# Mutating a nanobody against an SCP2 domain-containing protein

The target was an SCP2 domain-containing protein from Myxococcota.

Target sequence: MPDAQTSFTQNIPKSIESDLDKARAVDAVFLFRVNGDGGGVWTVNMKDDPGVSEGDSGNAECTIELSTDDWKAMSEKPASAMQLFLQGKIKVTGNALLATKLQSVIG

Starting nanobody, numbered sequentially along the chain: QLQLVESGGGLVQAGGSLRLSCTASGFASYMGWFRQGPGKEREFVASKRSDGGSTNYADSVKGRFTISRDNAKNTLYLQMNSLKSEDTAVYYCAARNRPRLYVRKVEDRYEYWGKGTRVTVSS

Predicted complex (target, then binder):
Amino acid sequence: MPDAQTSFTQNIPKSIESDLDKARAVDAVFLFRVNGDGGGVWTVNMKDDPGVSEGDSGNAECTIELSTDDWKAMSEKPASAMQLFLQGKIKVTGNALLATKLQSVIG
Amino acid sequence: QLQLVESGGGLVQAGGSLRLSCTASGFASYMGWFRQGPGKEREFVASKRSDGGSTNYADSVKGRFTISRDNAKNTLYLQMNSLKSEDTAVYYCAARNRPRLYVRKVEDRYEYWGKGTRVTVSS
């Protein structure tokens, strides 16, 4: 099960590359703030310029904040994202409707 | 080898408008605008894909700047309205055709860059 570093530096970029049309259909730019050991900040563009960049590029429409442990849990069971959100473990700011597309980002 | 030439920069009073153009020597799948203000690092402004639908803007310019493309002329435009002193910068046109799916900085995804056009917003 990949940690946040592996997910954002390798798996998500590979997933985007494998199906650019699917990535573009998400039609959103996300900022992920993953807190704790092994975390980081990443901008995931699933819209105009598909790809992942380190840090905040200043153009995210939806910001997703969670712990490294909750990232791992969600990565293992993407359907659990809604439960984690309702439990307050995933904090969403910006256009919250875009958070419903998290399963498409995680792959 | 793709070449990009920006034009339309100049001096404008705060609250004013300016339109930048960038002509590419050939087709580019992705084009965008970046800027670098005095003493600042280069930052993303706006981008648009060749297929016409998808655009994105930095938070600092949303609602004031509009990006557009004329694919037949390989030309990218940036309409800048309600200009502020903090918009003072050299504006760069950038383009790419090949994906670079993981980068440290978003500007590193772009292969081709113009020399820039200077915009100065006076108070």

All structures and binding outcomes described here were computed, and none was measured.

Trial 1. The mutation R49K replaced a binder arginine that lay against target R24 and D48, despite sharing the charge of R24, and hydrogen-bonded to the backbone of target K47. Carrying R49K, the binder formed a weaker predicted interaction than the starting design, which remained the current lead. Lysine kept the positive charge near R24 but lost the packing and the hydrogen bond, probably leaving repulsion with little to offset it.

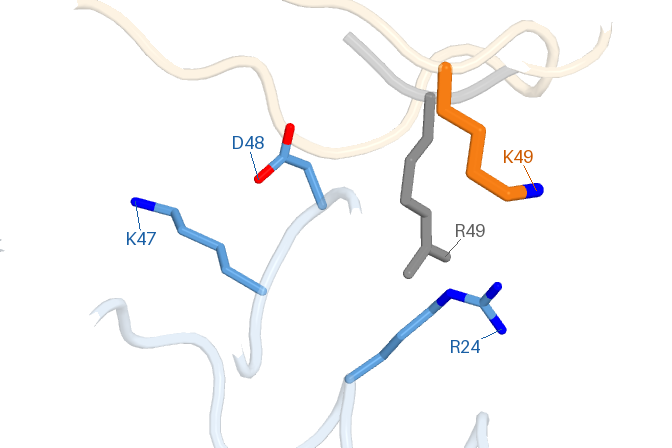
R49K beside target R24, K47 and D48, with the old side chain gray, the new one orange and target residues blue. Here and below, any dashes link polar atoms that lie close in one sampled model; only those that persist from model to model count as bonds in the text.

Trial 2. S47W and Y102M were made together. Binder S47 hydrogen-bonded to target D48, while binder Y102, in the third complementarity-determining region (CDR3), nestled among target F8, T9, P13, W42, V52 and E54, hydrogen-bonding to W42 and E54. The variant was predicted to bind far less avidly than the current lead. It could not be placed reliably on the target. Crowding by tryptophan, loss of the tyrosine ring or both may have been responsible.

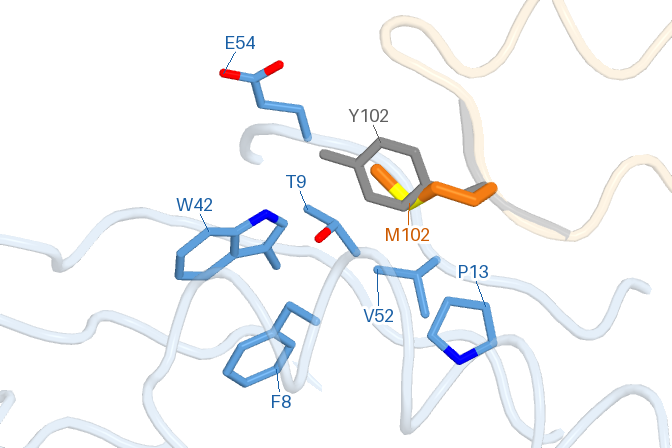
Y102M with target F8, T9, P13, W42, V52 and E54.

Trial 3. T55N changed a binder threonine that only grazed target loop residues K47 and D48. The prediction was that this variant bound better, and it became the current lead. N55 itself merely brushed K47, so the benefit was probably indirect. Binder N56 gained a hydrogen bond to target N59, and binder R109 exchanged its bond to the target backbone at V52 for bonds at D49 and P50, although binder S54 lost its packing against D48.

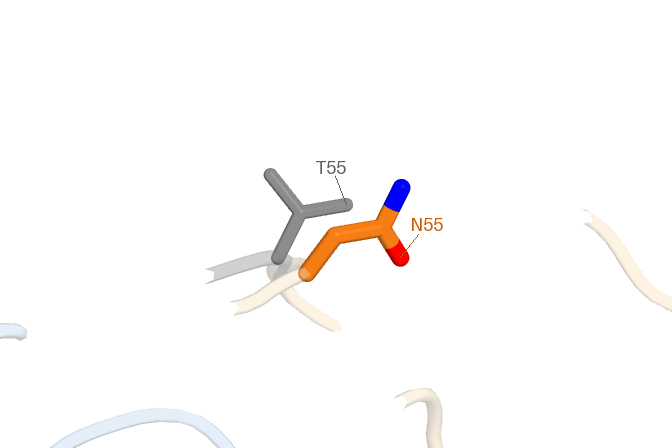
T55N on the binder, with no target residue near enough to be drawn.

Trial 4. V106S altered a binder valine that rested against target loop residue S57. In this variant, modelled recognition of the target was poorer than in the current lead. Serine only skimmed target S53 and S57. Binder R104 gained a salt bridge to target E54, but this apparently did not repay the loss of valine's nonpolar bulk.

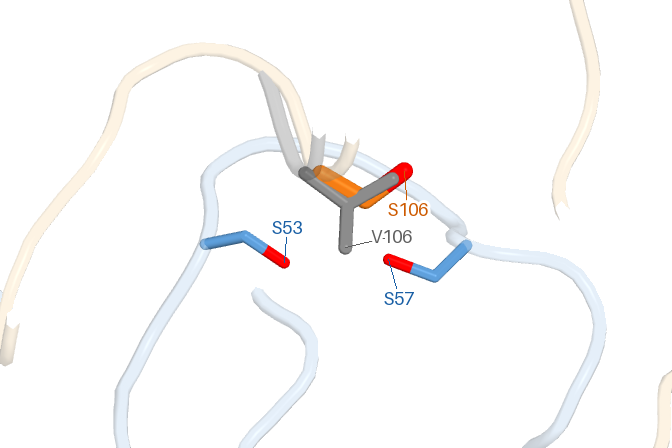
V106S with target S53 and S57.

Trial 5. Y30K was combined with N56M. Binder Y30 hydrogen-bonded to target R24 and leaned on D49, while binder N56 touched and hydrogen-bonded to target D48 and N59. The pair greatly weakened predicted binding relative to the current lead, and no dependable complex emerged. Lysine may have repelled R24, and methionine could not reproduce the amide's hydrogen bonds, but the two effects were not separated.

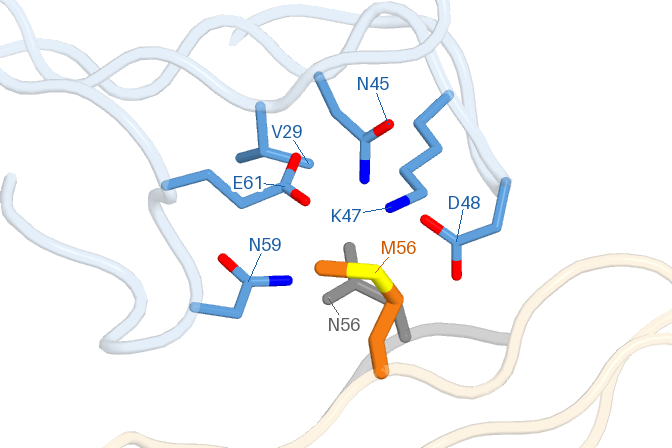
N56M with target V29, N45, K47, D48, N59 and E61.

Trial 6. L101F replaced a binder CDR3 leucine that contacted target helix residues P13, I16 and E17 and paired its backbone with that of target V52. Carrying L101F, the binder formed a stronger computed interaction than the current lead, and the mutation was kept alongside T55N. Phenylalanine preserved those contacts and also reached target L20, while binder R104 gained a salt bridge to target E54. The larger ring probably covered the helix's nonpolar surface more fully.

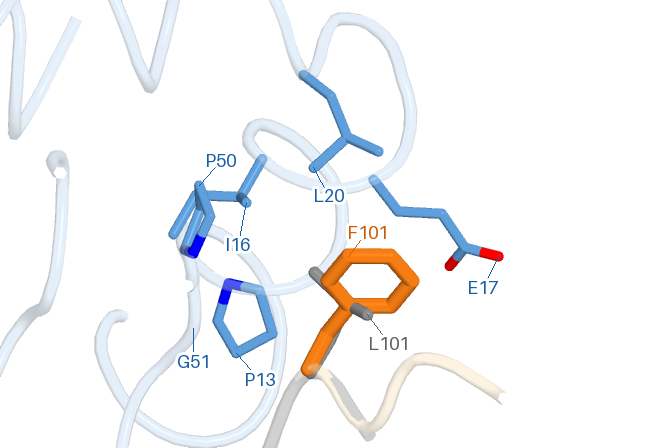
L101F with target P13, I16, E17, L20, P50 and G51.

Trial 7. Y30E was paired with V103R. Binder Y30 contacted target R24 and D49, while binder V103 lay against target strand residue S53 and formed backbone hydrogen bonds with V52 and E54. The variant was expected to bind far less avidly than the current lead, and its position on the target was uncertain. Glutamate may have been repelled by D49, or the long arginine may have disturbed the strand pairing.

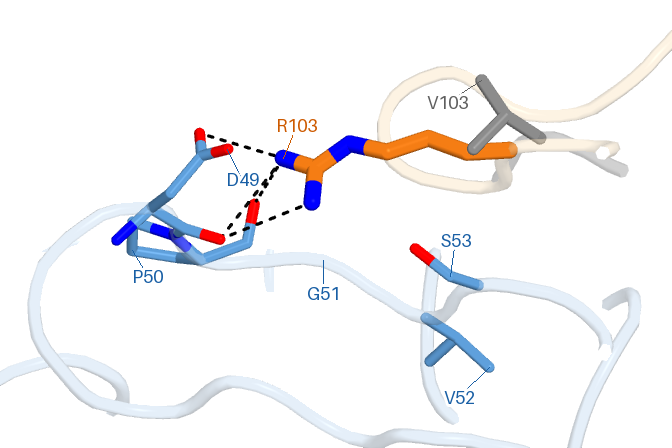
V103R with target D49, P50, G51, V52 and S53.

Trial 8. F101Y and R109A were introduced together. Binder F101 covered the target helix, and binder R109 formed a salt bridge with target D49, touched G51 and hydrogen-bonded to the backbone of D49 and P50. The predicted result was worse binding than that of the current lead. Y101 no longer reached target L20, A109 made no lasting contact, and binder V106 lost its packing against target S57, although binder R104 gained a backbone bond to target E54. Either mutation could have caused the decline.

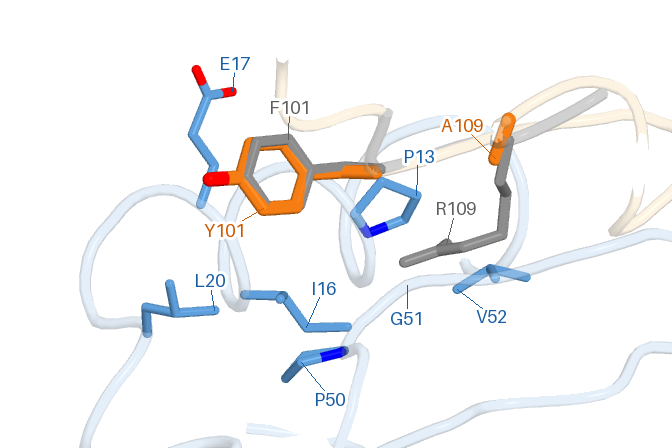
F101Y and R109A with target P13, I16, E17, L20, P50, G51 and V52.

Trial 9. F101V changed only the binder phenylalanine that touched target P13, I16, E17 and L20. In this variant, predicted recognition was poorer than in the current lead. Valine kept the backbone bond to target V52 but lost I16 and L20, and binder N56 lost its hydrogen bond to target D48. Together with the leucine comparison, this suggested that reach across the helix mattered.

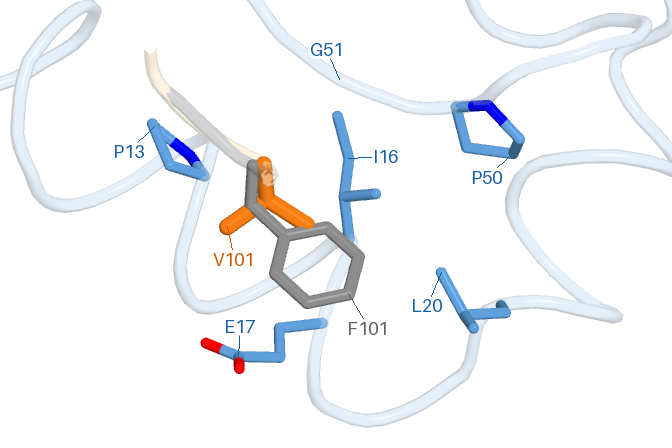
F101V with target P13, I16, E17, L20, P50 and G51.

Trial 10. N56H replaced a binder asparagine that sat against target D48 and N59 and hydrogen-bonded to D48. The mutation sharply weakened modelled binding relative to the current lead. Histidine touched target V29, D48, N59 and E61 and bonded to the N59 backbone, but the D48 hydrogen bond disappeared, and binder S54 lost its contacts with target D27 and K47. The ring probably disrupted a polar network worth more than the added packing.

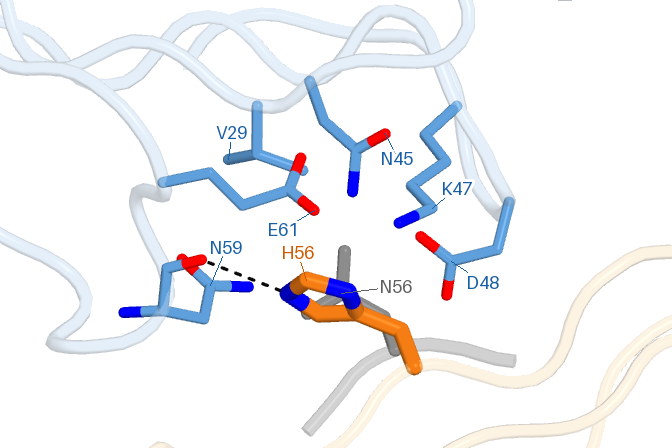
N56H with target V29, N45, K47, D48, N59 and E61.

Trial 11. Y102V removed the binder ring that lay against target F8, T9, P13, V52 and E54 and hydrogen-bonded to W42 and E54. Carrying Y102V, the binder formed a weaker predicted interaction than the current lead. Valine touched only T9 and P13, and binder R104 lost its packing against E54. The short, nonpolar side chain apparently could not bridge the target's helix and strands.

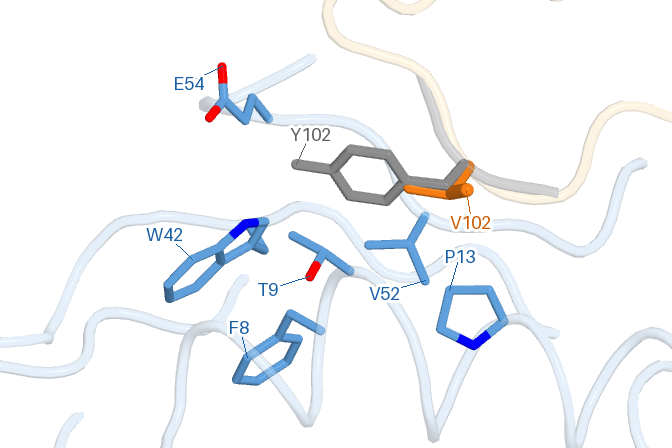
Y102V with target F8, T9, P13, W42, V52 and E54.

Trial 12. R109Y exchanged the binder arginine that engaged the target from D49 to G51. The variant was predicted to bind less avidly than the current lead. Tyrosine still touched G51 and hydrogen-bonded to the backbone of target V52, but the D49 salt bridge and the bonds to the D49 and P50 backbone were gone. This acidic loop seemed to favor a positively charged partner.

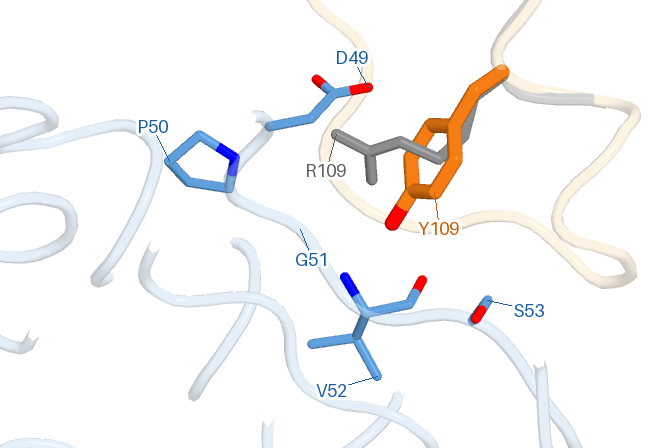
R109Y with target D49, P50, G51, V52 and S53.

Trial 13. Y30N accompanied Y110R. Binder Y30 hydrogen-bonded to target R24 and rested on D49, which binder Y110 touched only lightly. The prediction here was far worse binding than that of the current lead. No trustworthy bound arrangement was obtained, so contacts could not explain the drop or assign it to either mutation.

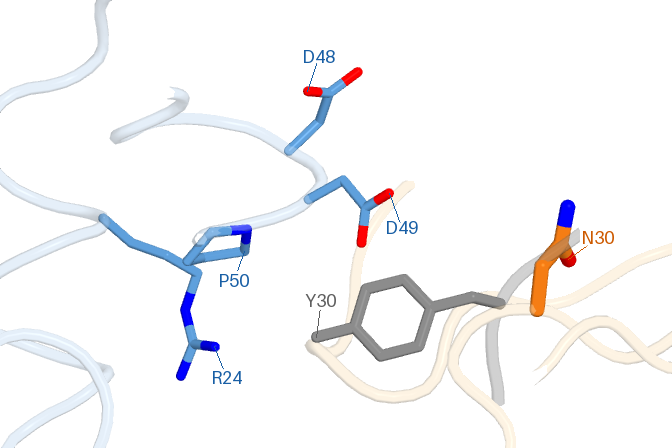
Y30N with target R24, D48, D49 and P50.

Trial 14. R49N was made with S54Y. Binder R49 lay against target R24 and D48, while binder S54 hydrogen-bonded to target D27 and touched K47. In this variant, computed recognition was poorer than in the current lead. N49 bonded to the D48 backbone and Y54 leaned on K47 and D48, but the D27 bond was lost, as was the salt bridge from binder R104 to target E54. These losses, with that of arginine's packing, may have outweighed any relief of repulsion near R24.

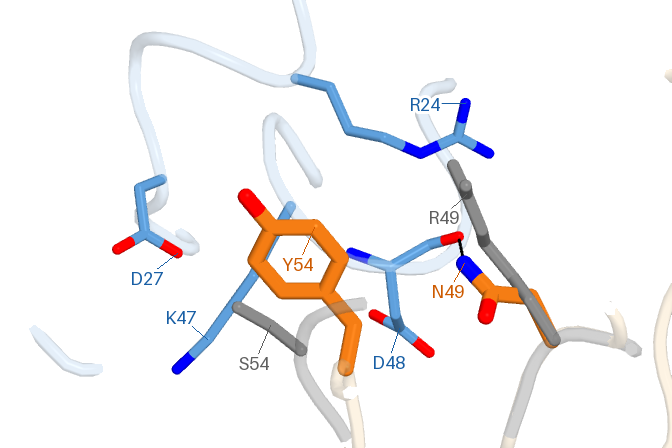
S54Y and R49N with target R24, D27, K47 and D48.

Trial 15. Y30T was combined with D51G. Binder Y30 contacted target R24 and D49, whereas binder D51 had no persistent target contact. The pair improved predicted binding, and the variant became the current lead. T30 only grazed target D48 and D49, and binder G51 made no stable contact, so contacts did not explain the gain. Glycine may have eased a turn or removed an unfavorable charge, but neither mutation was tested alone. Tyrosine at position 30 was evidently dispensable in this combination.

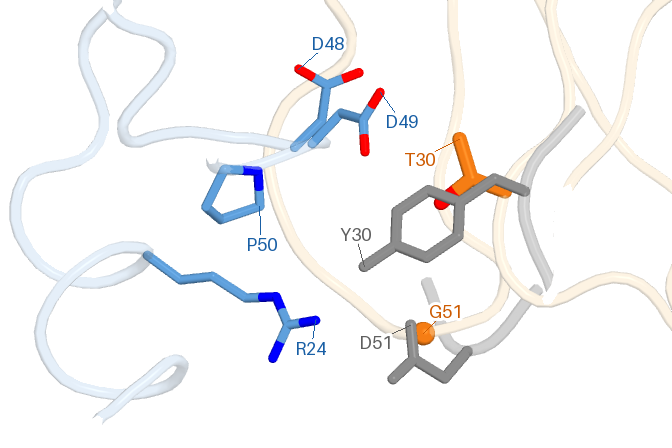
Y30T and D51G with target R24, D48, D49 and P50.

Trial 16. Y102N replaced the binder tyrosine lodged among target F8, T9, P13, W42, V52 and E54. Carrying Y102N, the binder formed a far weaker predicted interaction than the current lead and had no well-defined placement. A small amide probably could neither fill this partly nonpolar site nor reach the tyrosine's hydrogen-bond partners.

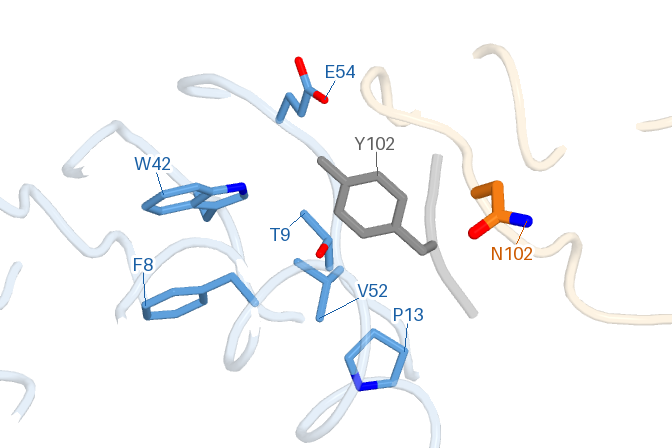
Y102N, overlaid on its parent design's pose, with target F8, T9, P13, W42, V52 and E54.

The best design overall came from trial 15. It carried Y30T, D51G, T55N and L101F, had a confidently modelled interface and was predicted to bind far better than the starting nanobody.

Final sequence: QLQLVESGGGLVQAGGSLRLSCTASGFASTMGWFRQGPGKEREFVASKRSGGGSNNYADSVKGRFTISRDNAKNTLYLQMNSLKSEDTAVYYCAARNRPRFYVRKVEDRYEYWGKGTRVTVSS

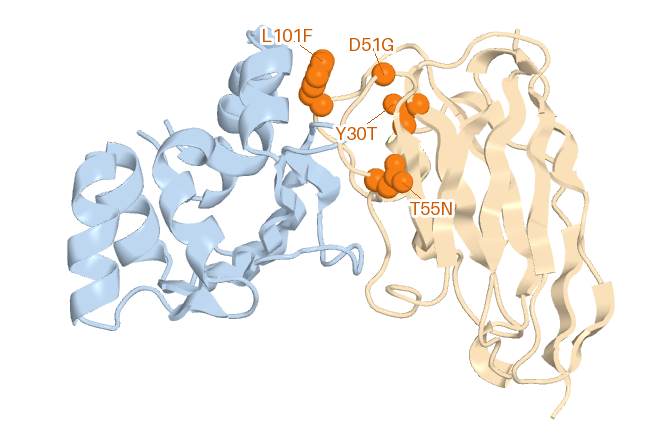
The final complex, with the target pale blue, the binder pale orange and side chains differing from the start as orange spheres.

Against this target, the predictions favored a binder whose CDR3 paired with the target strand at V52 and E54 through the backbone of binder positions 101 and 103. They favored phenylalanine at 101 to cover the target helix, tyrosine at 102 for both packing and hydrogen bonds, and valine over serine at 106. Around the target's acidic D48 and D49, they favored arginines at binder 49 and 109 and a compact asparagine at 56. The best design also retained small polar serines at binder 47 and 54, and had salt bridges from binder R96 and R104 to target D49 and E54, respectively. The changes to avoid were smaller side chains at 101 or 102, loss of the charge at 109 and added bulk at 56. Bulky replacements at 47, 54 and 103 also fared poorly in the predictions, though each was tried only alongside another mutation.